The target is a DUF371 domain-containing protein.

Target sequence: MTLEEVVHAQGHENVTGEHASTLEVTSDDFLTPAGDCILAIEADRVPADFDEEFVAACQDANATITATIEAGDHTVTVTGTGHPDLSFENDRSHVLRTSDYVDDRTVMVHADAAAGDVDRDLVDALAAGSDATLTLAVEPSSE

Starting antibody Fv: VH: QVQLVQSGAEVKKPGASVKVSCKAFGYTSTNRNYHWVRQAPGQGLEWVGWINLSSGVTNYAQKFQGRVTMTRDTSISTAYMELSRLRSDDTAVYYCARKDDIDLNNIIWGQGTMVTVSS VL: DIQMTQSPSSVSASVGDRVTIACRASESIDFYLNWYQQRPGKAPQLLIYAASELLSGVPSRFSGSGSGTDFTLTINSLQPEDFATYYCQQTYKRTRTFGGGTKLEIK

Here is the predicted structure of the unmutated complex.
């Protein structure tokens, strides 16, 4: 059974989506050009808001986590895995990592794309200030 | 440019509740956090909380937990803040604020709503 | 909630002076700090976001600096319109907090 968490956010004129190893959706209400991993800001929900059943399912290295990012008419899916050390205690940002590094912002490791890999049409919609939705889905491990 | 227009001044007795509205005019995104900030006469700014207009998700300052309720009506681009069990030290101007739709680094403020709590 | 402490609570200065206003956070907030100007009878207006980023249209005599717990707003060569109250605000946590304010008065 797939568990989901939905986050509403929005783009910003400074979205460049150029970071080579991470992708971030943040609750920050600003974006500077230095934030090249950030695709969306003003997230209404953060990792600390997620349901405990969803969090528990993500705390497994064998779990598959899928991040779907929608903006305008464009959709991108990033797939990675869980990790036992994913805390979901951060109250600011969701970070997808292509590596296995975990900090309190990390919601996915071994992601198959970073911000720099995302379709440029989606990035352009975000740079135009489009509303954005992040949906995180986890498939719990079978017994 | 987005304009935020708040409901008019209110005079309330202690123990009552007040509900202030904040309506957005002009082209507006519904996915914005509407912040409420109050200022007692001669005092500084105090953050009350925010509500996302689209999702209805709220966050409140600890001081107001249990007394404040924020709601919205997306069909009319309006956010509301209700404060209950009013006391005299709730007398303040209550502002709403949100991010501008044109300059996304900027913040647009409503005109403020004076709420006076007196016996 | 993160506590924000501003100093001084008021300052008297003359047109042309340089003024600095300090803001200290009770815990690290990285660079997630806004500065607002409020003129009497008006809503606040954003001047600086992300500690040092000047909002478009704000005069270059305003600057912000700092990170972690200690932040400074500097106004070089004060103009008559700069006499107002200034607030810092942390945006590190979803529960925002303002500093107590600094009233800048004409000497």
């Amino acid at each position: 059974m797939t568990l989901e968490e939905v986050v509403h956010a929005q783009g910003h004129e400074n979205v460049t989506g150029e970071h080579a190893s991470t992708l971030e959706v943040t609750s920050d209400d600003f974006l500077t050009p230095a934030g090249d991993c950030i695709l969306a800001i003003e997230a209404d929900r953060v990792p600390a808001d997620f349901d405990e059943e969803f969090v528990a399912a993500c705390q497994d290295a064998n779990a598959t986590i899928t991040a779907t990012i929608e903006a305008g008419d464009h959709t991108v899916t990033v797939t990675g895995t869980g990790h036992p050390d994913l805390s979901f205690e951060n109250d600011r940002s969701h970070v997808l990592r292509t590596s296995d590094y975990v900090d309190d912002r990390t919601v996915m490791v071994h992601a198959d794309a970073a911000a720099g890999d995302v379709d440029r049409d989606l990035v352009d919609a975000l740079a135009a200030g489009s509303d954005a939705t992040l949906t995180l889905a986890v498939e719990p491990s079978s017994e | 440019q987005v304009q935020l227009v708040q409901s008019g001044a209110e005079v309330k007795k202690p123990g009552a509740s007040v509900k202030v509205s904040c309506k957005a005019f002009g082209y507006t995104s519904t996915n914005r956090n509407y912040h409420w900030v109050r200022q007692a006469p001669g005092q500084g700014l105090e953050w009350v909380g925010w509500i996302n207009l689209s999702s209805g998700v709220t966050n409140y300052a600890q001081k107001f937990q249990g007394r404040v309720t924020m709601t919205r009506d997306t069909s009319i681009s309006t956010a509301y803040m209700e404060l209950s069990r009013l006391r005299s030290d709730d007398t303040a101007v209550y502002y709403c604020a949100r991010k501008d739709d044109i300059d996304l680094n900027n913040i647009i403020w409503g005109q403020g709503t004076m709420v006076t709590v007196s016996s | 909630d993160i506590q924000m402490t501003q100093s001084p609570s008021s300052v008297s200065a003359s047109v042309g002076d340089r003024v600095t206003i300090a803001c200290r956070a009770s815990e690290s907030i990285d660079f997630y700090l806004n500065w607002y100007q409020q003129r009497p009878g008006k809503a606040p207006q954003l001047l600086i976001y992300a500690a040092s980023e000047l909002l478009s249209g704000v005069p270059s005599r305003f600057s912000g600096s700092g990170s972690g717990t200690d932040f400074t707003l500097t106004i070089n060569s004060l103009q008559p319109e700069d006499f107002a109250t200034y607030y810092c605000q942390q945006t590190y946590k979803r529960t925002r907090t303002f500093g107590g304010g600094t009233k800048l008065e004409i000497k």

All structures and outcomes here are computed rather than measured, with each change judged from the predicted interface.

The first candidate is H:S55->N in CDR-H2 (H: and L: mark the antibody's heavy and light chains, each numbered sequentially; target residues have no prefix). The serine rests against H8 and hydrogen-bonds to D44. This candidate ranks lower, so the starting design remains the parent sequence. Its pose is too uncertain to read contacts from, but the longer amide may fit poorly where a short hydroxyl reaches D44.

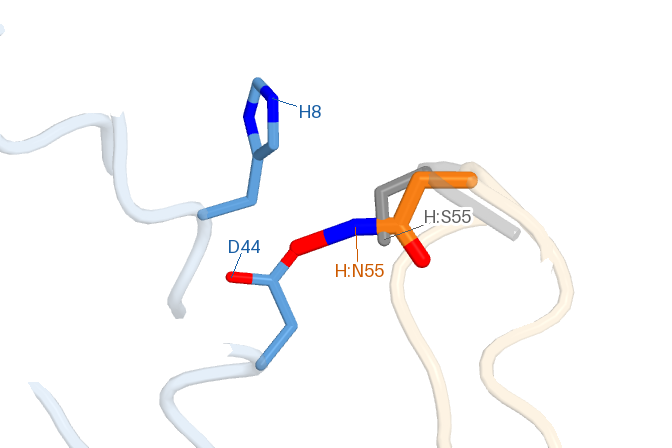
H:S55->N beside H8 and D44, with the old side chain in gray, the new one in orange and target residues in blue. Each close-up shows one of several predicted models, with close polar atoms joined by dashes; the text follows the consensus of the predictions, so the two can differ.

H:S29->N makes the same substitution in CDR-H1, at a serine that hydrogen-bonds to D131. Predicted affinity holds about level, and the change is not kept. Asparagine also bonds to D131, suggesting that either small polar side chain can serve here.

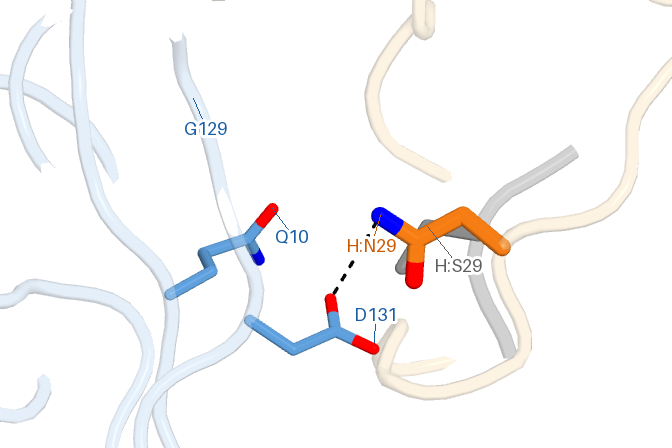
H:S29->N with target residues Q10, G129 and D131.

H:S55->R returns to the serine that touches H8 and D44. Predicted affinity falls sharply, and the serine stays. No reliable pose emerges. Arginine could in principle pair with the acidic D44, but both larger replacements lose ground, which hints that size matters more here than charge.

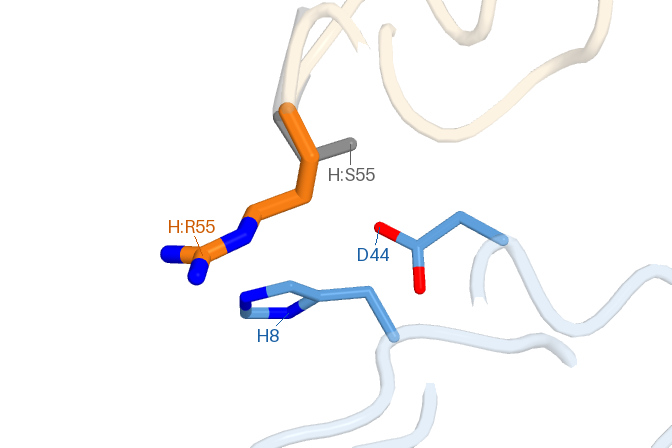
H:S55->R with target residues H8 and D44.

Nearby in CDR-H2, H:N52->L replaces an asparagine that lies against D44. The change is predicted to be very damaging and is dropped. The complex cannot be modelled with confidence, though a plausible cause is that leucine, while similar in size, offers no polar group to a carboxylate that prefers water or hydrogen-bond donors.

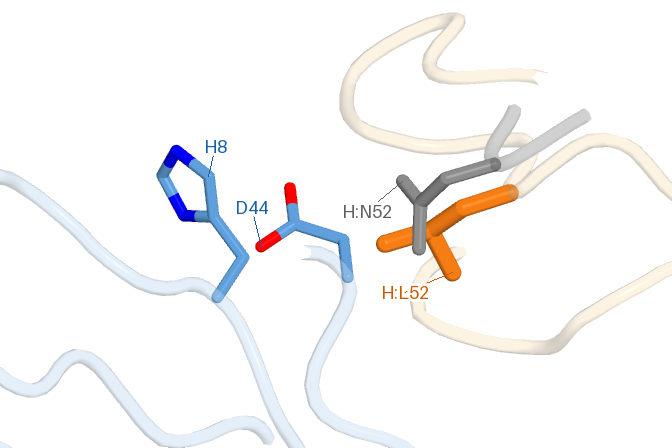
H:N52->L near H8 and D44 of the target.

In CDR-L2, L:E53->T shortens a glutamate that touches T32. The candidate ranks about level with the parent sequence, which stands. Threonine makes no consistent contact with the target, so the contact with T32 probably contributes little.

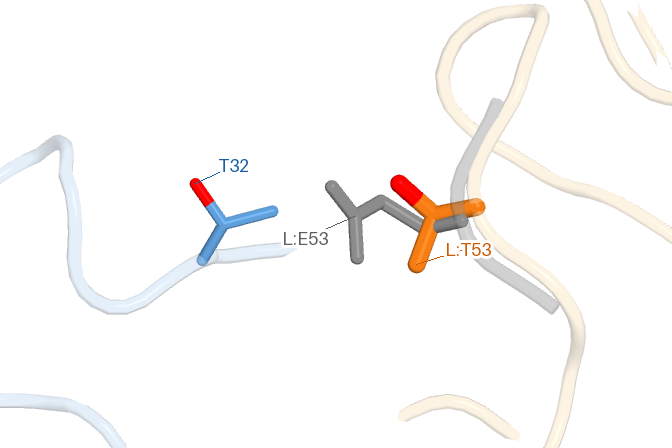
L:E53->T and target residue T32.

H:R32->H changes a CDR-H1 arginine that lies against Q10 and hydrogen-bonds to it. This candidate ranks far higher and becomes the parent sequence. Histidine keeps both interactions with Q10, and in CDR-H3, H:N105 gains a hydrogen bond to the backbone of target residue L31. The local contacts alone do not explain so large a gain. A compact ring may let the heavy-chain loops settle better than a long, charged side chain does.

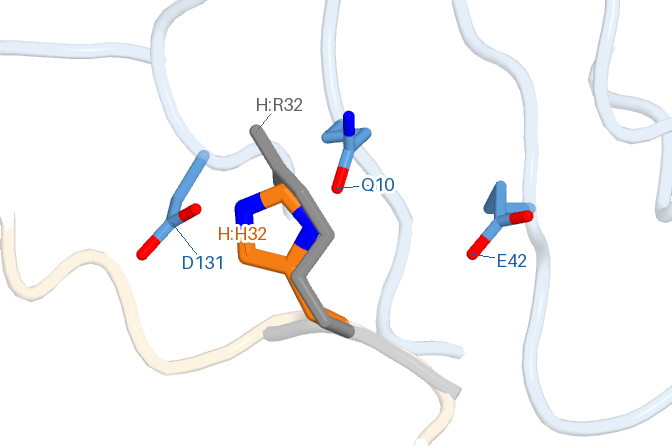
H:R32->H with target residues Q10, E42 and D131.

L:Y92->E puts an acid in CDR-L3, where the tyrosine leans on the target's R92 and bonds to it through its own backbone. Predicted affinity falls, and the tyrosine is retained. Glutamate preserves those contacts and adds a salt bridge to R92, but it also sits near the negatively charged D91, while L:Y32 loses its hydrogen bond to D28. Those costs, perhaps with the loss of the ring, appear to outweigh the new ion pair. A charge has to suit all of its neighbors.

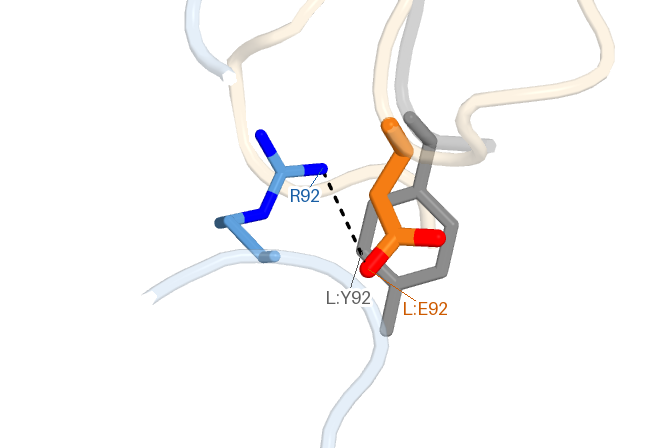
L:Y92->E beside the target's R92.

In CDR-H3, H:L104->Q replaces a leucine in contact with H12. The change is predicted to be advantageous and joins H:R32->H in the parent sequence. Glutamine lies against both H12 and E13, hydrogen-bonds to both through its backbone, and also bonds to the backbone of E13. An amide likely suits this polar target loop because it can engage groups that leucine can only cover.

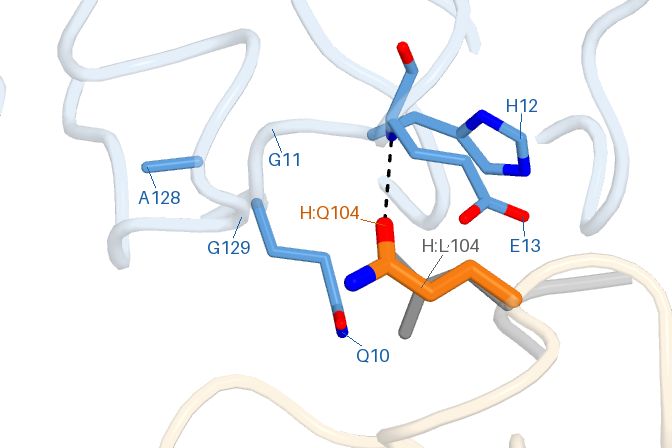
H:L104->Q with nearby target residues, including Q10, G11, H12 and E13.

H:N31->D alters a CDR-H1 asparagine nestled against H8, A9 and D131. It hydrogen-bonds to the backbones of A9 and A132, while its own backbone bonds to Q10. The candidate ranks far lower and is set aside. There is no dependable pose to inspect, but aspartate has nearly the same shape, which points to chemistry. It cannot donate hydrogen bonds to backbone carbonyls, and it would bring a negative charge close to D131.

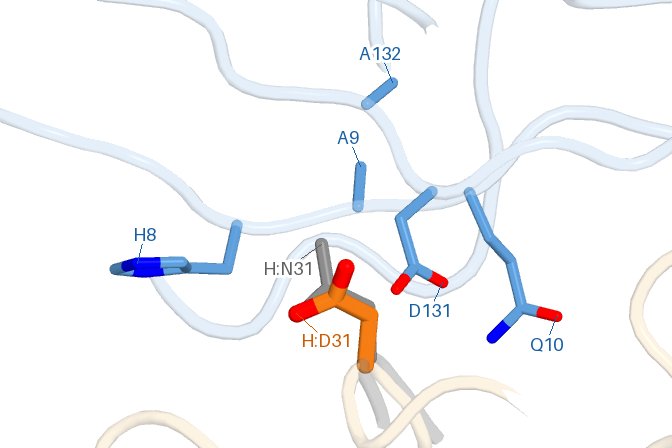
H:N31->D laid onto the parent sequence's pose, with target residues H8, A9, Q10, D131 and A132.

L:Y92->F removes the hydroxyl from the tyrosine that rests on the target's R92. This is predicted to be tolerated, with no clear gain, so the parent sequence is unchanged. Phenylalanine keeps the packing and the backbone hydrogen bond. Set beside the glutamate result, this suggests that an aromatic ring suits the site and the hydroxyl is dispensable.

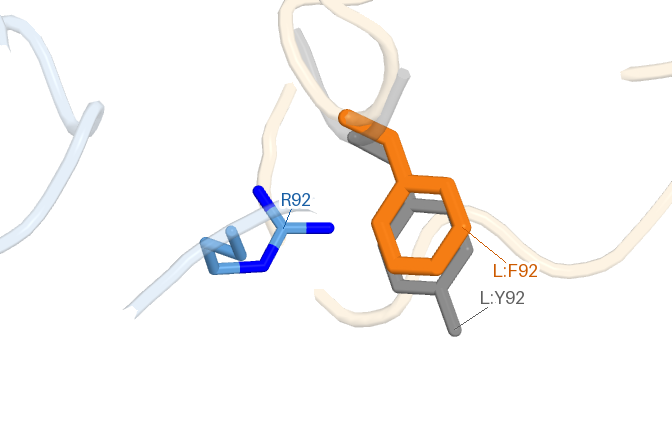
L:Y92->F beside the target's R92.

H:K99->R exchanges one basic residue for another in CDR-H3, where the lysine of the current parent sequence simply lies against E42. Predicted affinity rises, and the change is carried forward. Arginine forms a salt bridge with E42 and touches D29 and I41. In CDR-H1, H:S29 gains a hydrogen bond to Q10, H:N31 packs against Q10, and the backbone of H:N33 bonds to E42. The longer reach and broad guanidinium group probably fit this acidic patch better and may steady the neighboring loop.

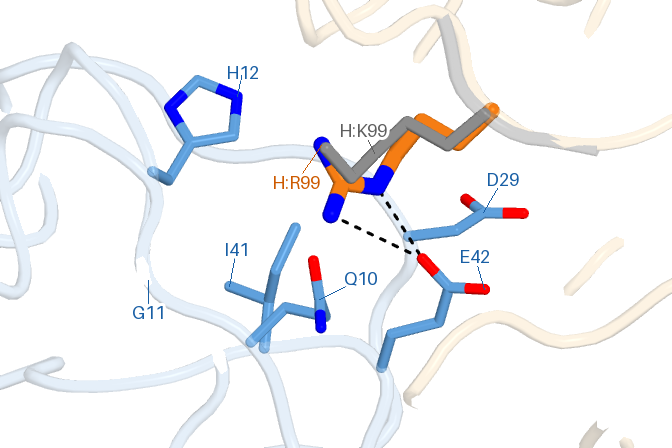
H:K99->R with nearby target residues, including D29, I41 and E42.

H:N33->H places a ring at the CDR-H1 asparagine that touches E42 and makes that backbone bond. The candidate ranks lower and is not adopted. Histidine keeps both interactions and also reaches D44, so the contacts give no clear reason for the decline. The ring may be too bulky.

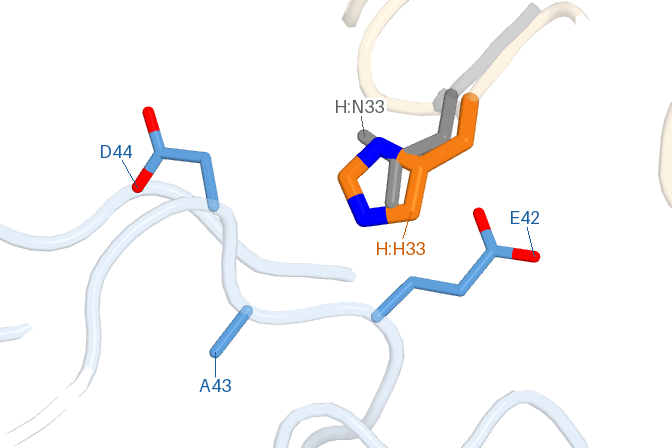
H:N33->H with target residues E42, A43 and D44.

H:N33->Y puts a larger ring at the same position beside E42. Predicted affinity falls steeply, so asparagine stays. Tyrosine retains the E42 contacts, touches A43 and hydrogen-bonds to the backbones of S27 and A43, while H:R99 now presses against E42. The penalty grows with size from histidine to tyrosine, which is consistent with crowding. Additional contacts need not mean a better fit.

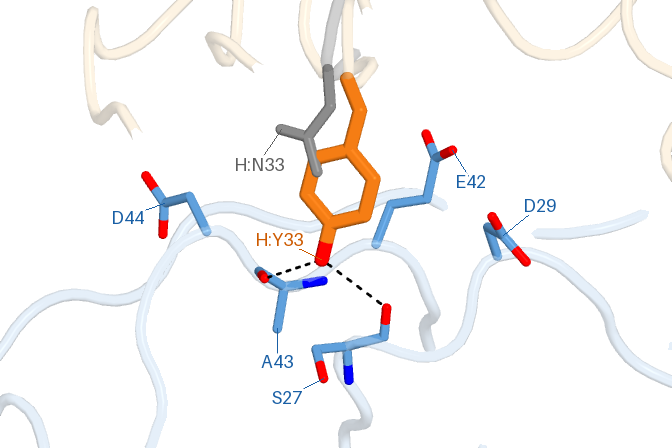
H:N33->Y with target residues S27, D29, E42, A43 and D44.

H:H32->F replaces the histidine that rests on Q10 and hydrogen-bonds to it. The ranking barely moves, and histidine remains in the parent sequence. Phenylalanine keeps the packing without the hydrogen bond. The earlier gain over arginine therefore seems to come from having a ring or from shedding the charge, with that bond mattering little.

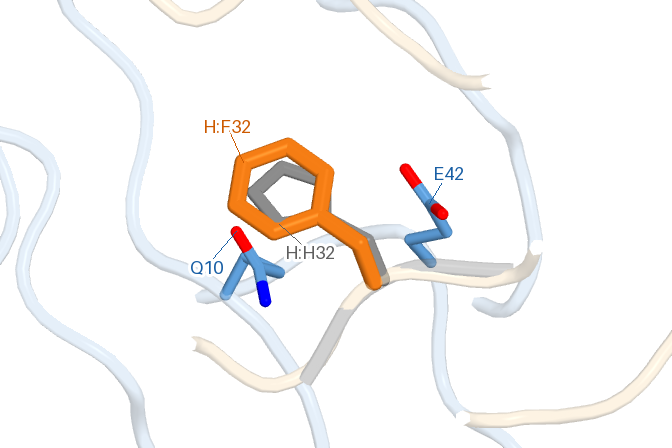
H:H32->F near Q10 and E42 of the target.

In CDR-L1, L:F31->G removes a side chain that lies against the target's F30. The change is predicted to be tolerated but brings no advantage and is not kept. Glycine has no lasting contact with the target. The ring may be redundant because L:Y32, L:Y49 and L:A50 also meet F30 in the parent sequence.

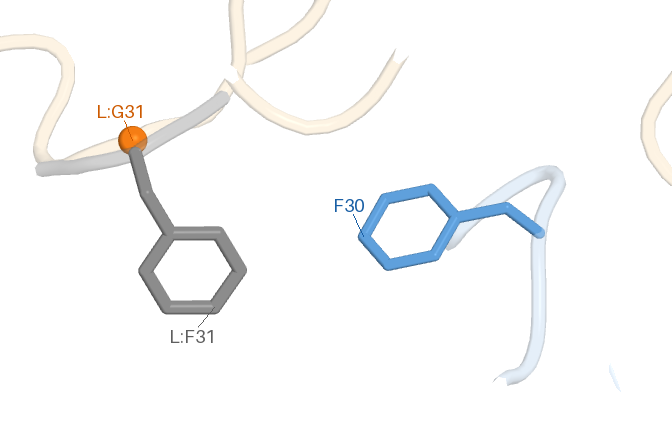
L:F31->G and target residue F30.

The best design of the series is H:R32->H + H:L104->Q + H:K99->R. It ranks far higher than the start, and its interface is predicted with confidence.

Its sequence: VH: QVQLVQSGAEVKKPGASVKVSCKAFGYTSTNHNYHWVRQAPGQGLEWVGWINLSSGVTNYAQKFQGRVTMTRDTSISTAYMELSRLRSDDTAVYYCARRDDIDQNNIIWGQGTMVTVSS VL: DIQMTQSPSSVSASVGDRVTIACRASESIDFYLNWYQQRPGKAPQLLIYAASELLSGVPSRFSGSGSGTDFTLTINSLQPEDFATYYCQQTYKRTRTFGGGTKLEIK

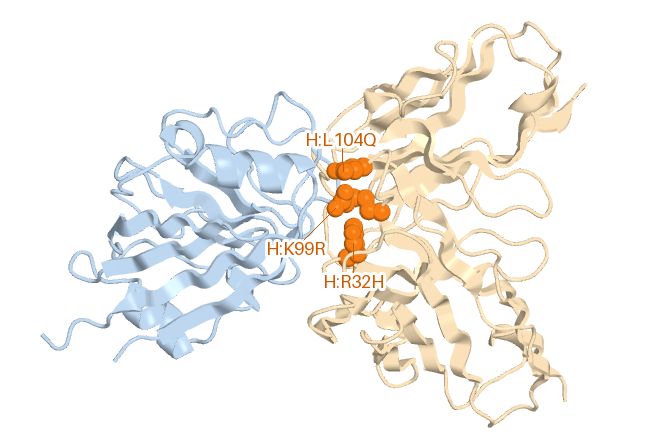
The whole complex, with the target in pale blue, the antibody in pale orange and the side chains of H:H32, H:R99 and H:Q104 as orange spheres.

Against this largely acidic surface, the predictions favor closely fitted polar contacts and well-placed positive charges. In CDR-H3, that means arginine at H:99 to pair with E42, and glutamine at H:104 to engage H12 and E13. In CDR-H1, they favor a ring at H:32 against Q10, either histidine or phenylalanine, and a neutral amide at H:31 to bond with the target's backbone. Small polar residues are preferred around E42 and D44: asparagine at H:33 and H:52, and serine at H:55.

On the light chain, tyrosine or phenylalanine at L:92 suits the target's R92. L:K93, L:R94 and L:R96 form modelled salt bridges with D91, D49 and D29, respectively, although no candidate tests their worth. H:29, L:31 and L:53 each tolerate the one change tried. The predictions argue against extra bulk at H:33 or H:55, a hydrophobic leucine at H:52, and acids at H:31 or L:92, where the target already has a negative charge close by.